# Mutational analysis of a minibinder against a DUF4286 protein

The target was a DUF4286 domain-containing protein from Sphingobacteriaceae. Its modelled binding site spanned several β-strands, the adjoining loops and part of a helix.

Target sequence: MPEDYYLSRMILFNITHIISDQKVLAYTEWLKTEYIPLVKAHSLFEEIRLLKILDSPNEGHSFSLQLLANNREDILKFKESLFTILQQKMQGDFYGHLFLFDTLMEYID

Starting minibinder, 66 residues: MKTKLVKVKSPLDTLVPSRKTGELIKINVPGNGSMFVDKNDNEEEVEKKIYKLLAKDTKLTIEEIR

Co-folded model of the target and the binder:
Amino acid sequence: MPEDYYLSRMILFNITHIISDQKVLAYTEWLKTEYIPLVKAHSLFEEIRLLKILDSPNEGHSFSLQLLANNREDILKFKESLFTILQQKMQGDFYGHLFLFDTLMEYID
Amino acid sequence: MKTKLVKVKSPLDTLVPSRKTGELIKINVPGNGSMFVDKNDNEEEVEKKIYKLLAKDTKLTIEEIR
């Protein structure tokens, strides 16, 4: 189907956040009240989801931040701006307490 | 700067939505791991801090960026 062909190339950038017991409340509050609203204001993503990962084998608290973009260029813009802001927060208030794991994926269906 | 960035290559679990239903599917994929630690932490201290957060059986390949 020609319409399916044009719509099938969404890009998902997933960032898994693994945070200590000590910092989980402060970090998730910052994500929800400051960071995610800032990301939304940049209008780079069709969809933004924050999920708690259940039954994770990790010792820390694990969350998935899912950023759905139309193309890789928007992911590059995110990495040059908003991801830098996340890294600065990570370095400042959360060093030793926060591990990030990112993965870039393309929908092929 | 009192901190340094540590990078890790390892497959880790992630969640993706199914394209048809929106149902979240857990998958294990390669990706880029990172953490800031104290600038003067040695390798043993860095590993200890990482393993306070990650699963104890995680295999790590650590790259130091600073």
């Amino acid at each position: 189907m020609p319409e399916d062909y044009y719509l099938s190339r969404m890009i998902l950038f997933n960032i898994t956040h693994i945070i200590s017991d000590q910092k989980v409340l402060a970090y998730t509050e910052w994500l929800k009240t400051e960071y995610i609203p800032l990301v939304k204001a940049h209008s780079l993503f069709e969809e933004i989801r924050l999920l708690k990962i259940l039954d994770s084998p990790n010792e820390g608290h694990s969350f998935s931040l899912q950023l759905l973009a139309n193309n890789r260029e928007d992911i590059l813009k995110f990495k040059e701006s908003l991801f830098t802001i996340l890294q600065q927060k990570m370095q400042g208030d959360f060093y030793g307490h926060l591990f990030l794991f990112d993965t870039l994926m393309e929908y092929i269906d | 700067m009192k901190t340094k960035l540590v990078k890790v290559k390892s497959p880790l679990d992630t969640l993706v939505p199914s394209r048809k239903t929106g149902e979240l599917i857990k998958i294990n994929v390669p990706g880029n791991g990172s953490m800031f630690v104290d600038k003067n932490d040695n390798e043993e201290e860095v590993e200890k801090k990482i393993y306070k957060l990650l699963a104890k059986d995680t295999k790590l390949t650590i790259e130091e960026i600073r």

All structures and effects on binding were a prediction model's estimates, presumably reasonable but never measured. Each candidate was made from the best design then available, called the parent sequence.

Candidate 1. With leucine 54 changed to asparagine, predicted binding fell far short of the parent sequence's. Leu54, in a binder loop, had rested against target Phe99. The mutant could not be placed reliably on the target, perhaps because a polar amide was a poor partner for that aromatic ring.

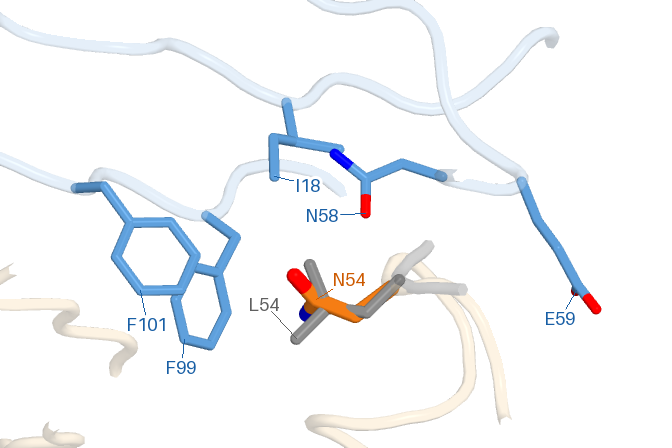
Leucine 54 (gray) to asparagine (orange), with target Ile18, Asn58, Glu59, Phe99 and Phe101 in blue. Dashes in these pictures mark polar contacts in a single prediction; the description keeps to bonds found in a majority of the models.

Candidate 2. Together, threonine 14 to serine, serine 34 to methionine and leucine 54 to tyrosine rendered the binder less potent in the prediction. On its first strand, Ser14 kept the hydrogen bond to target Asn14; on its second, Met34 added packing against target Gln87 and Met90. Binder Tyr54 reached target Ile18 and Phe101 as well as Phe99. Broader contact thus did not ensure improvement, although no single mutation could be blamed.

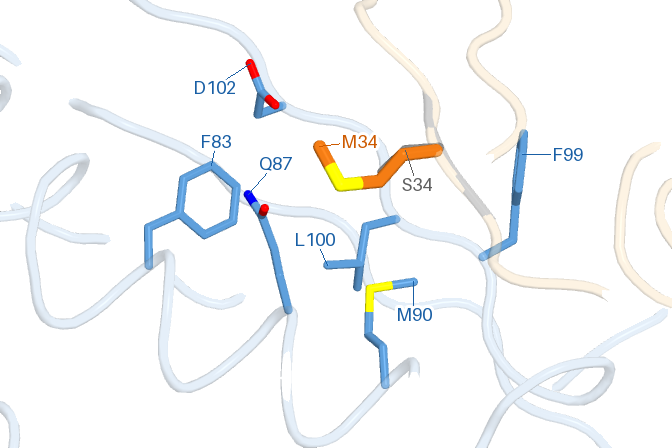
Serine 34 to methionine, near target Gln87, Met90 and Leu100.

Candidate 3. The serine 10 to alanine variant was predicted to be the stronger binder, and it became the parent sequence. Either residue at this first-strand position only grazed target Phe101, and binder Val16 lost contact with target Leu12. The contacts did not explain the gain.

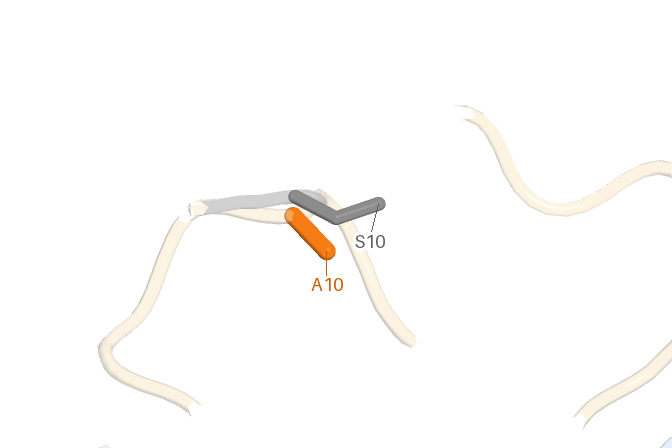
Serine 10 to alanine, with no target residue near enough to draw.

Candidate 4. The computed verdict on asparagine 32 to tyrosine was greatly reduced binding. Asn32, on the binder's second strand, had paired backbone to backbone with target Asp102 and also hydrogen-bonded to it through its side chain. Tyrosine yielded no dependable model of the complex, suggesting that a bulky ring could not replace the compact amide.

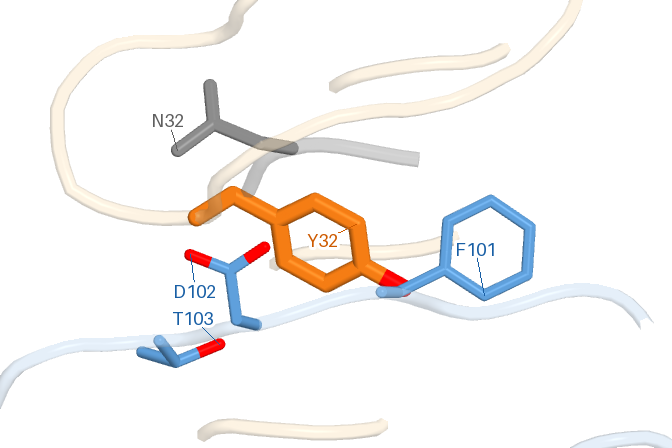
Asparagine 32 to tyrosine, beside target Phe101, Asp102 and Thr103.

Candidate 5. Threonine 14 to isoleucine improved predicted binding and was carried forward. In the parent sequence, Thr14 lay against target Asn14; isoleucine kept that contact and reached target Met105. Nearby, binder Val8 and Ala10 settled onto target Phe101, and binder Leu12 onto target Thr16, although some other contacts lapsed. Isoleucine retained the β-branching that suits a strand while probably offering methionine a better nonpolar surface.

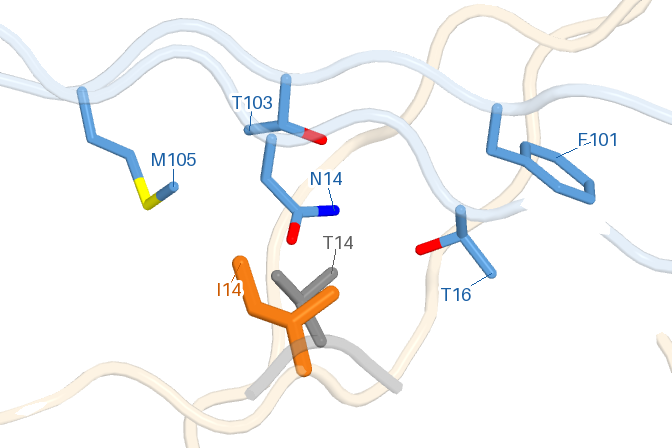
Threonine 14 to isoleucine, among target Asn14, Thr16, Phe101 and Met105.

Candidate 6. Modelled binding strength for leucine 53 to lysine seemed lower than for the parent sequence. Leu53, on the binder's helix, had nestled among target Ile19, Ser20, His97 and Leu98. Lysine formed a salt bridge with target Glu59 and a hydrogen bond to the His97 backbone, but left Ile19, Ser20 and Leu98 and lost the backbone bond to target Gly60. The new polar interactions apparently did not repay those losses.

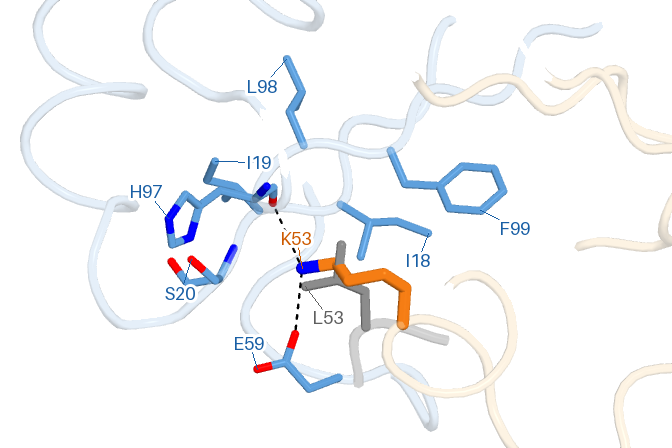
Leucine 53 to lysine, near target Ile19, Ser20, Glu59 and His97.

Candidate 7. The isoleucine 50 to methionine variant's predicted binding paralleled that of the parent sequence, which was retained. Both side chains reached from the binder's helix to target Phe99, whose ring seemed to accept either hydrophobic shape.

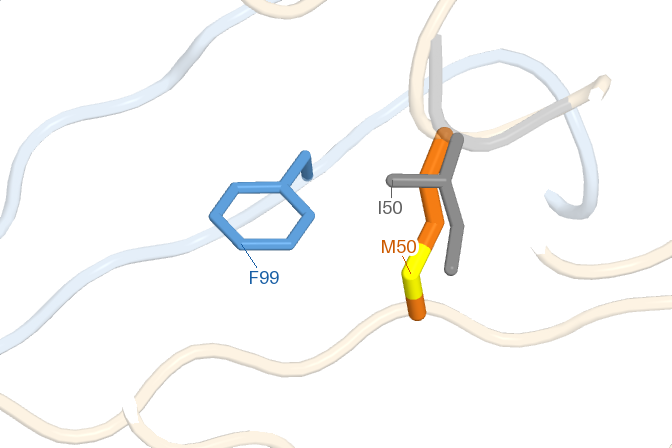
Isoleucine 50 to methionine, beside target Phe99.

Candidate 8. Leucine 53 to serine rendered the binder far less potent in the model. The backbone bonds to target Glu59 and Gly60 survived, but the packing against target Ile19, Ser20, His97 and Leu98 vanished. Taken with the lysine result, this implied that the site needed filling by a nonpolar side chain.

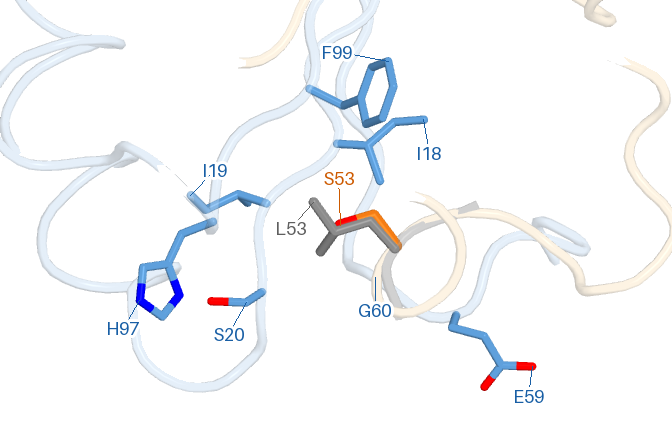
Leucine 53 to serine, near target Ile19, Ser20, Glu59 and Gly60.

Candidate 9. Built from the parent sequence, the glycine 31 to tryptophan variant was predicted to be much the weaker binder. Gly31, on the binder's second strand, had only brushed target Phe101, Asp102 and Thr103. Tryptophan pressed against them, but binder Val29 and Pro30 lost their hold on Thr103. The large indole may have pushed the neighboring strand segment out of position.

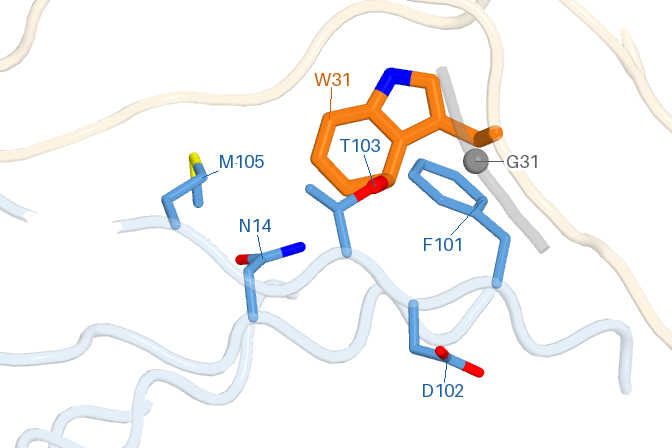
Glycine 31 to tryptophan, beside target Phe101, Asp102 and Thr103.

Candidate 10. For alanine 55 to valine, the verdict was sharply reduced predicted binding. In this binder loop, both residues touched target Pro57 and made a backbone hydrogen bond to target Asn58. A branched side chain may have strained the loop, but the unchanged contacts offered no explanation.

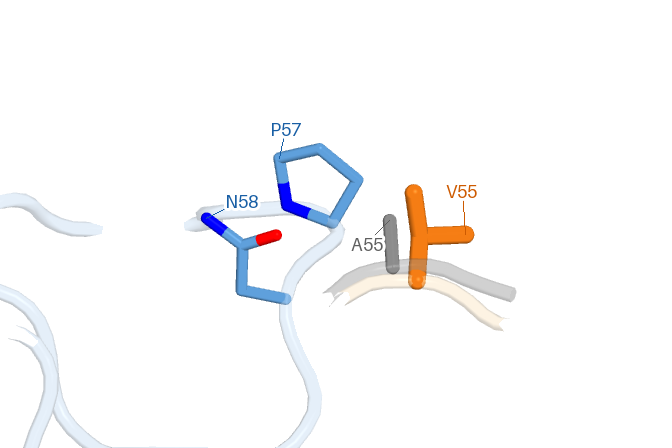
Alanine 55 to valine, beside target Pro57 and Asn58.

Candidate 11. Methionine 35 to leucine had essentially no effect on computed binding and was not kept. From the binder's second strand, leucine lay against target Gly96 and Phe99 just as methionine had, so a hydrophobic residue of similar size appeared sufficient.

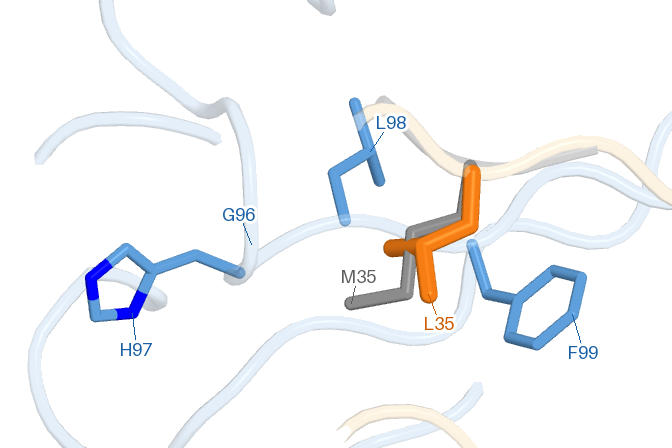
Methionine 35 to leucine, alongside target Gly96 through Phe99.

Candidate 12. Predicted binding strength for phenylalanine 36 to asparagine was far below that of the parent sequence. The ring, on the binder's second strand, had covered target Met90, Gln91 and Tyr95. Asparagine kept the backbone pairing with target Gly96 and hydrogen-bonded to Gln91, but no longer reached Met90, and binder Thr3 lost its own bond to Gln91. Added polar bonds again seemed a poor exchange for hydrophobic packing.

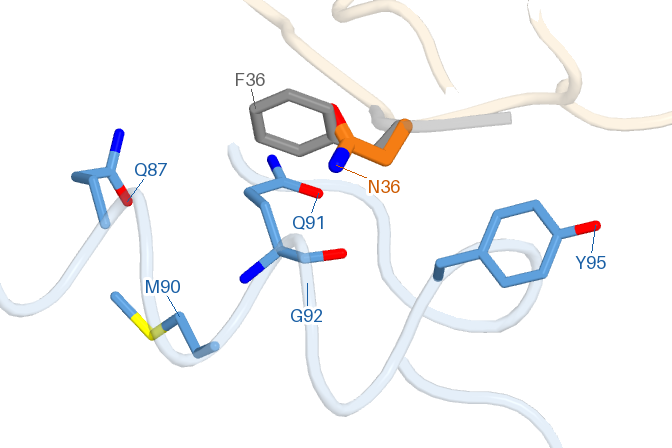
Phenylalanine 36 to asparagine, near target Met90, Gln91 and Tyr95.

Candidate 13. The glycine 33 to phenylalanine variant greatly underperformed the parent sequence in modelled binding. Gly33, on the binder's second strand, had skimmed target Phe99, Leu100 and Phe101. The new ring engaged Phe99 and Phe101, while binder Val8 lost contact with both. As at position 31, added bulk probably displaced existing packing.

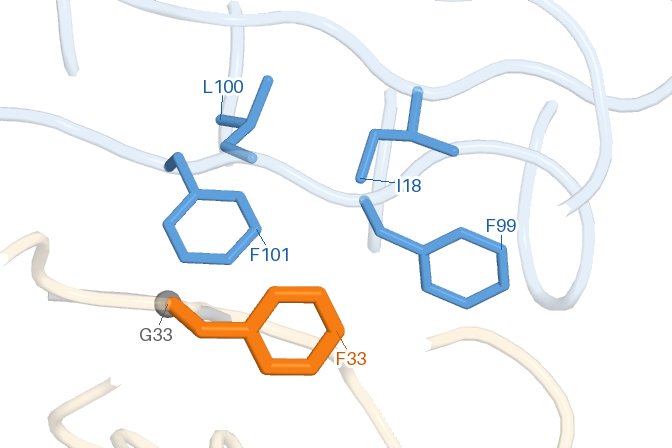
Glycine 33 to phenylalanine, among target Ile18, Phe99, Leu100 and Phe101.

Candidate 14. Lysine 26 to leucine, phenylalanine 36 to tryptophan and isoleucine 50 to methionine together rendered the binder more potent in the prediction, and all three entered the parent sequence. Binder Trp36 preserved the phenylalanine's contacts and gained a hydrogen bond to target Gln87, as did binder Ser34. Binder Met50 lay on target Phe99 and had been neutral alone, while second-strand position 26 made no consistent target contact before or after. The tryptophan was a plausible contributor, but its effect was not isolated.

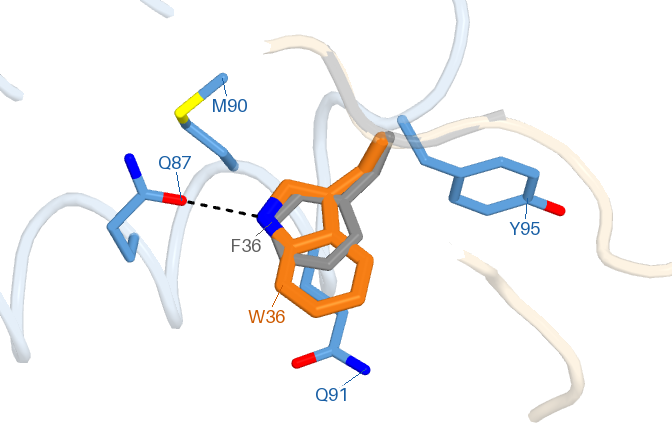
Phenylalanine 36 to tryptophan, near target Gln87, Met90, Gln91 and Tyr95.

Candidate 15. The arginine 19 to tyrosine variant, built from this new parent sequence, was computed to be a far weaker binder. Arg19, in a binder loop, had leaned on target Tyr107, whereas tyrosine found no lasting partner. Binder Val8 and Ala10 also slipped from target Phe101. The long, flexible arginine may have helped seat the first strand.

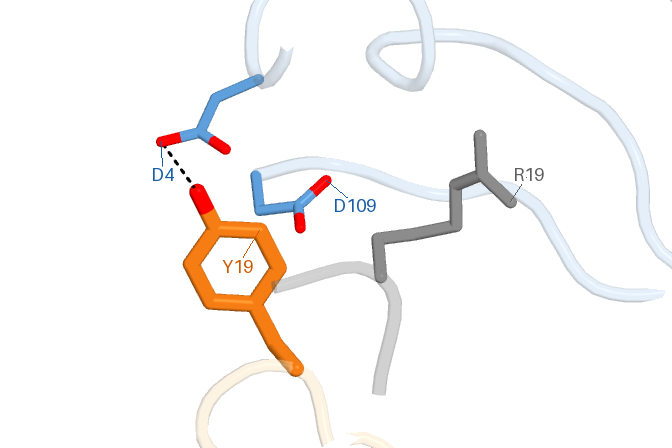
Arginine 19 to tyrosine, with the old binder overlaid on the new pose, near target Asp4 and Asp109.

Candidate 16. The modelled verdict on alanine 10 to glycine, leucine 24 to isoleucine and serine 34 to threonine was much reduced binding. Binder Gly10 scarcely reached target Phe101, where alanine had rested, and second-strand Ile24 lost leucine's contact with target Leu51. Binder Thr34 kept the bonds to target Gln87 and Leu100. Lost nonpolar contact was a plausible cause, but the mutations could not be judged separately.

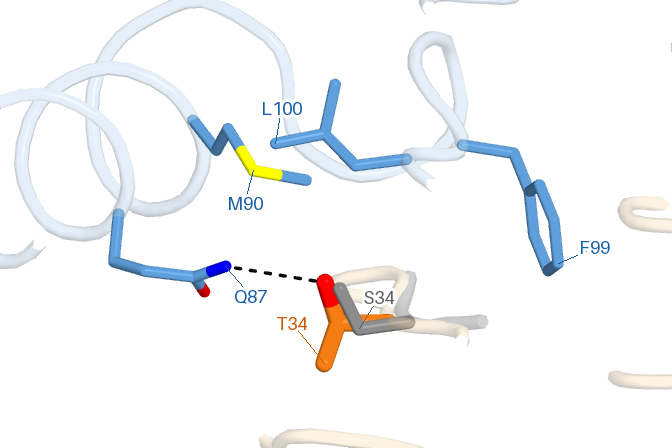
Serine 34 to threonine, near target Gln87, Met90, Phe99 and Leu100.

Candidate 17. Methionine 35 to glutamine severely weakened predicted binding. Glutamine still touched target Phe99, traded target Gly96 for Met90, and hydrogen-bonded to the backbone of target Leu98. Elsewhere, binder Val8 left target Phe99 and binder Ala10 left target Phe101. Since leucine had been tolerated, polarity was a likelier problem than size.

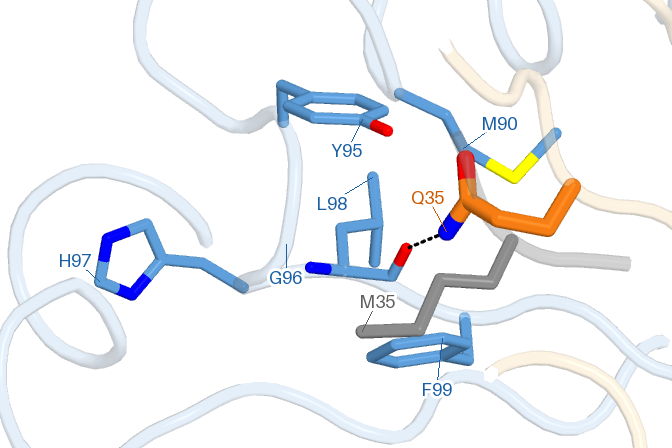
Methionine 35 to glutamine, near target Met90, Gly96, Leu98 and Phe99.

Candidate 18. Computed binding strength for tryptophan 36 to tyrosine seemed level with the parent sequence, so tryptophan stayed. Tyrosine still covered target Met90, Gln91 and Tyr95, although binder positions 34 and 36 no longer hydrogen-bonded to target Gln87. Aromatic packing therefore appeared to matter more than those bonds.

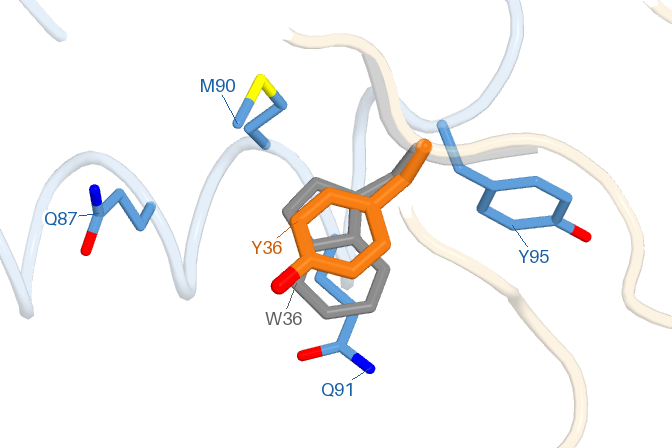
Tryptophan 36 to tyrosine, near target Gln87, Met90, Gln91 and Tyr95.

Candidate 19. The variant combining isoleucine 14 to leucine, valine 16 to methionine and tryptophan 36 to serine underperformed the parent sequence by a wide margin in predicted binding. On the binder's first strand, Leu14 still met target Asn14 and Met105, and Met16 still met target Leu12, Met105 and Tyr107. Binder Ser36 kept its packing partners, with much less surface to offer them, and lost the bond to target Gln87. Removal of the ring was a reasonable suspect, but so was the loss of β-branching in the first strand.

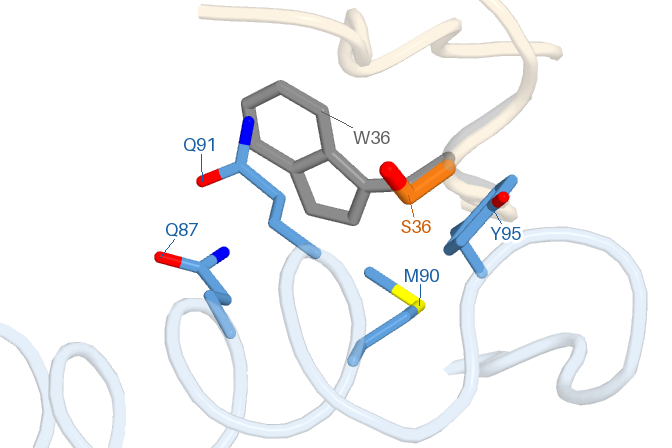
Tryptophan 36 to serine, near target Gln87, Met90, Gln91 and Tyr95.

Candidate 14 was the best design overall, with a confidently modelled interface and predicted binding far better than that of the starting design. It carried serine 10 to alanine, threonine 14 to isoleucine, lysine 26 to leucine, phenylalanine 36 to tryptophan and isoleucine 50 to methionine.

Final sequence: MKTKLVKVKAPLDILVPSRKTGELILINVPGNGSMWVDKNDNEEEVEKKMYKLLAKDTKLTIEEIR

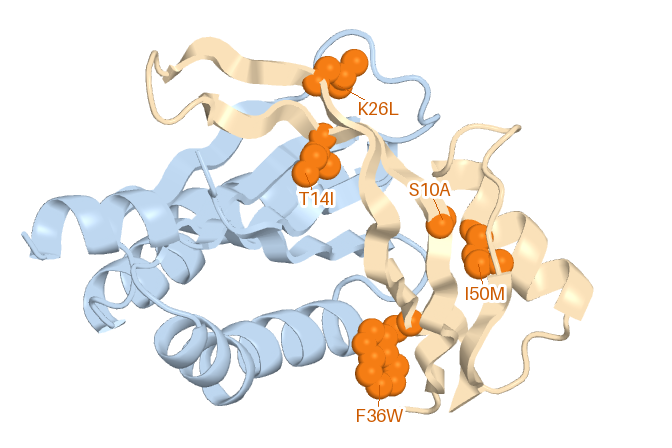
The final complex, with the target pale blue, the binder pale orange and the mutated side chains as orange spheres.

For this target, the predictions favored a binder whose second strand paired through positions 32, 34 and 36 with the backbone of target Asp102, Leu100 and Gly96, supported by hydrophobic packing. They favored an aromatic ring at binder position 36 over target Met90, Gln91 and Tyr95, and leucine at 53 beside target Ile19 and Leu98. Around target Phe99, suitable binder residues were methionine or leucine at 35, isoleucine or methionine at 50, and leucine at 54. Binder Ala10 by target Phe101, Ile14 by target Met105, Arg19 by target Tyr107 and Asn32 by target Asp102 completed the preferred set.

The predictions disfavored bulky rings at binder positions 31 to 33, valine at 55 and tyrosine at 19. They also weighed against replacing the hydrophobic side chains at 35, 36, 53 or 54 with strongly polar ones, even where the exchange created a hydrogen bond or salt bridge.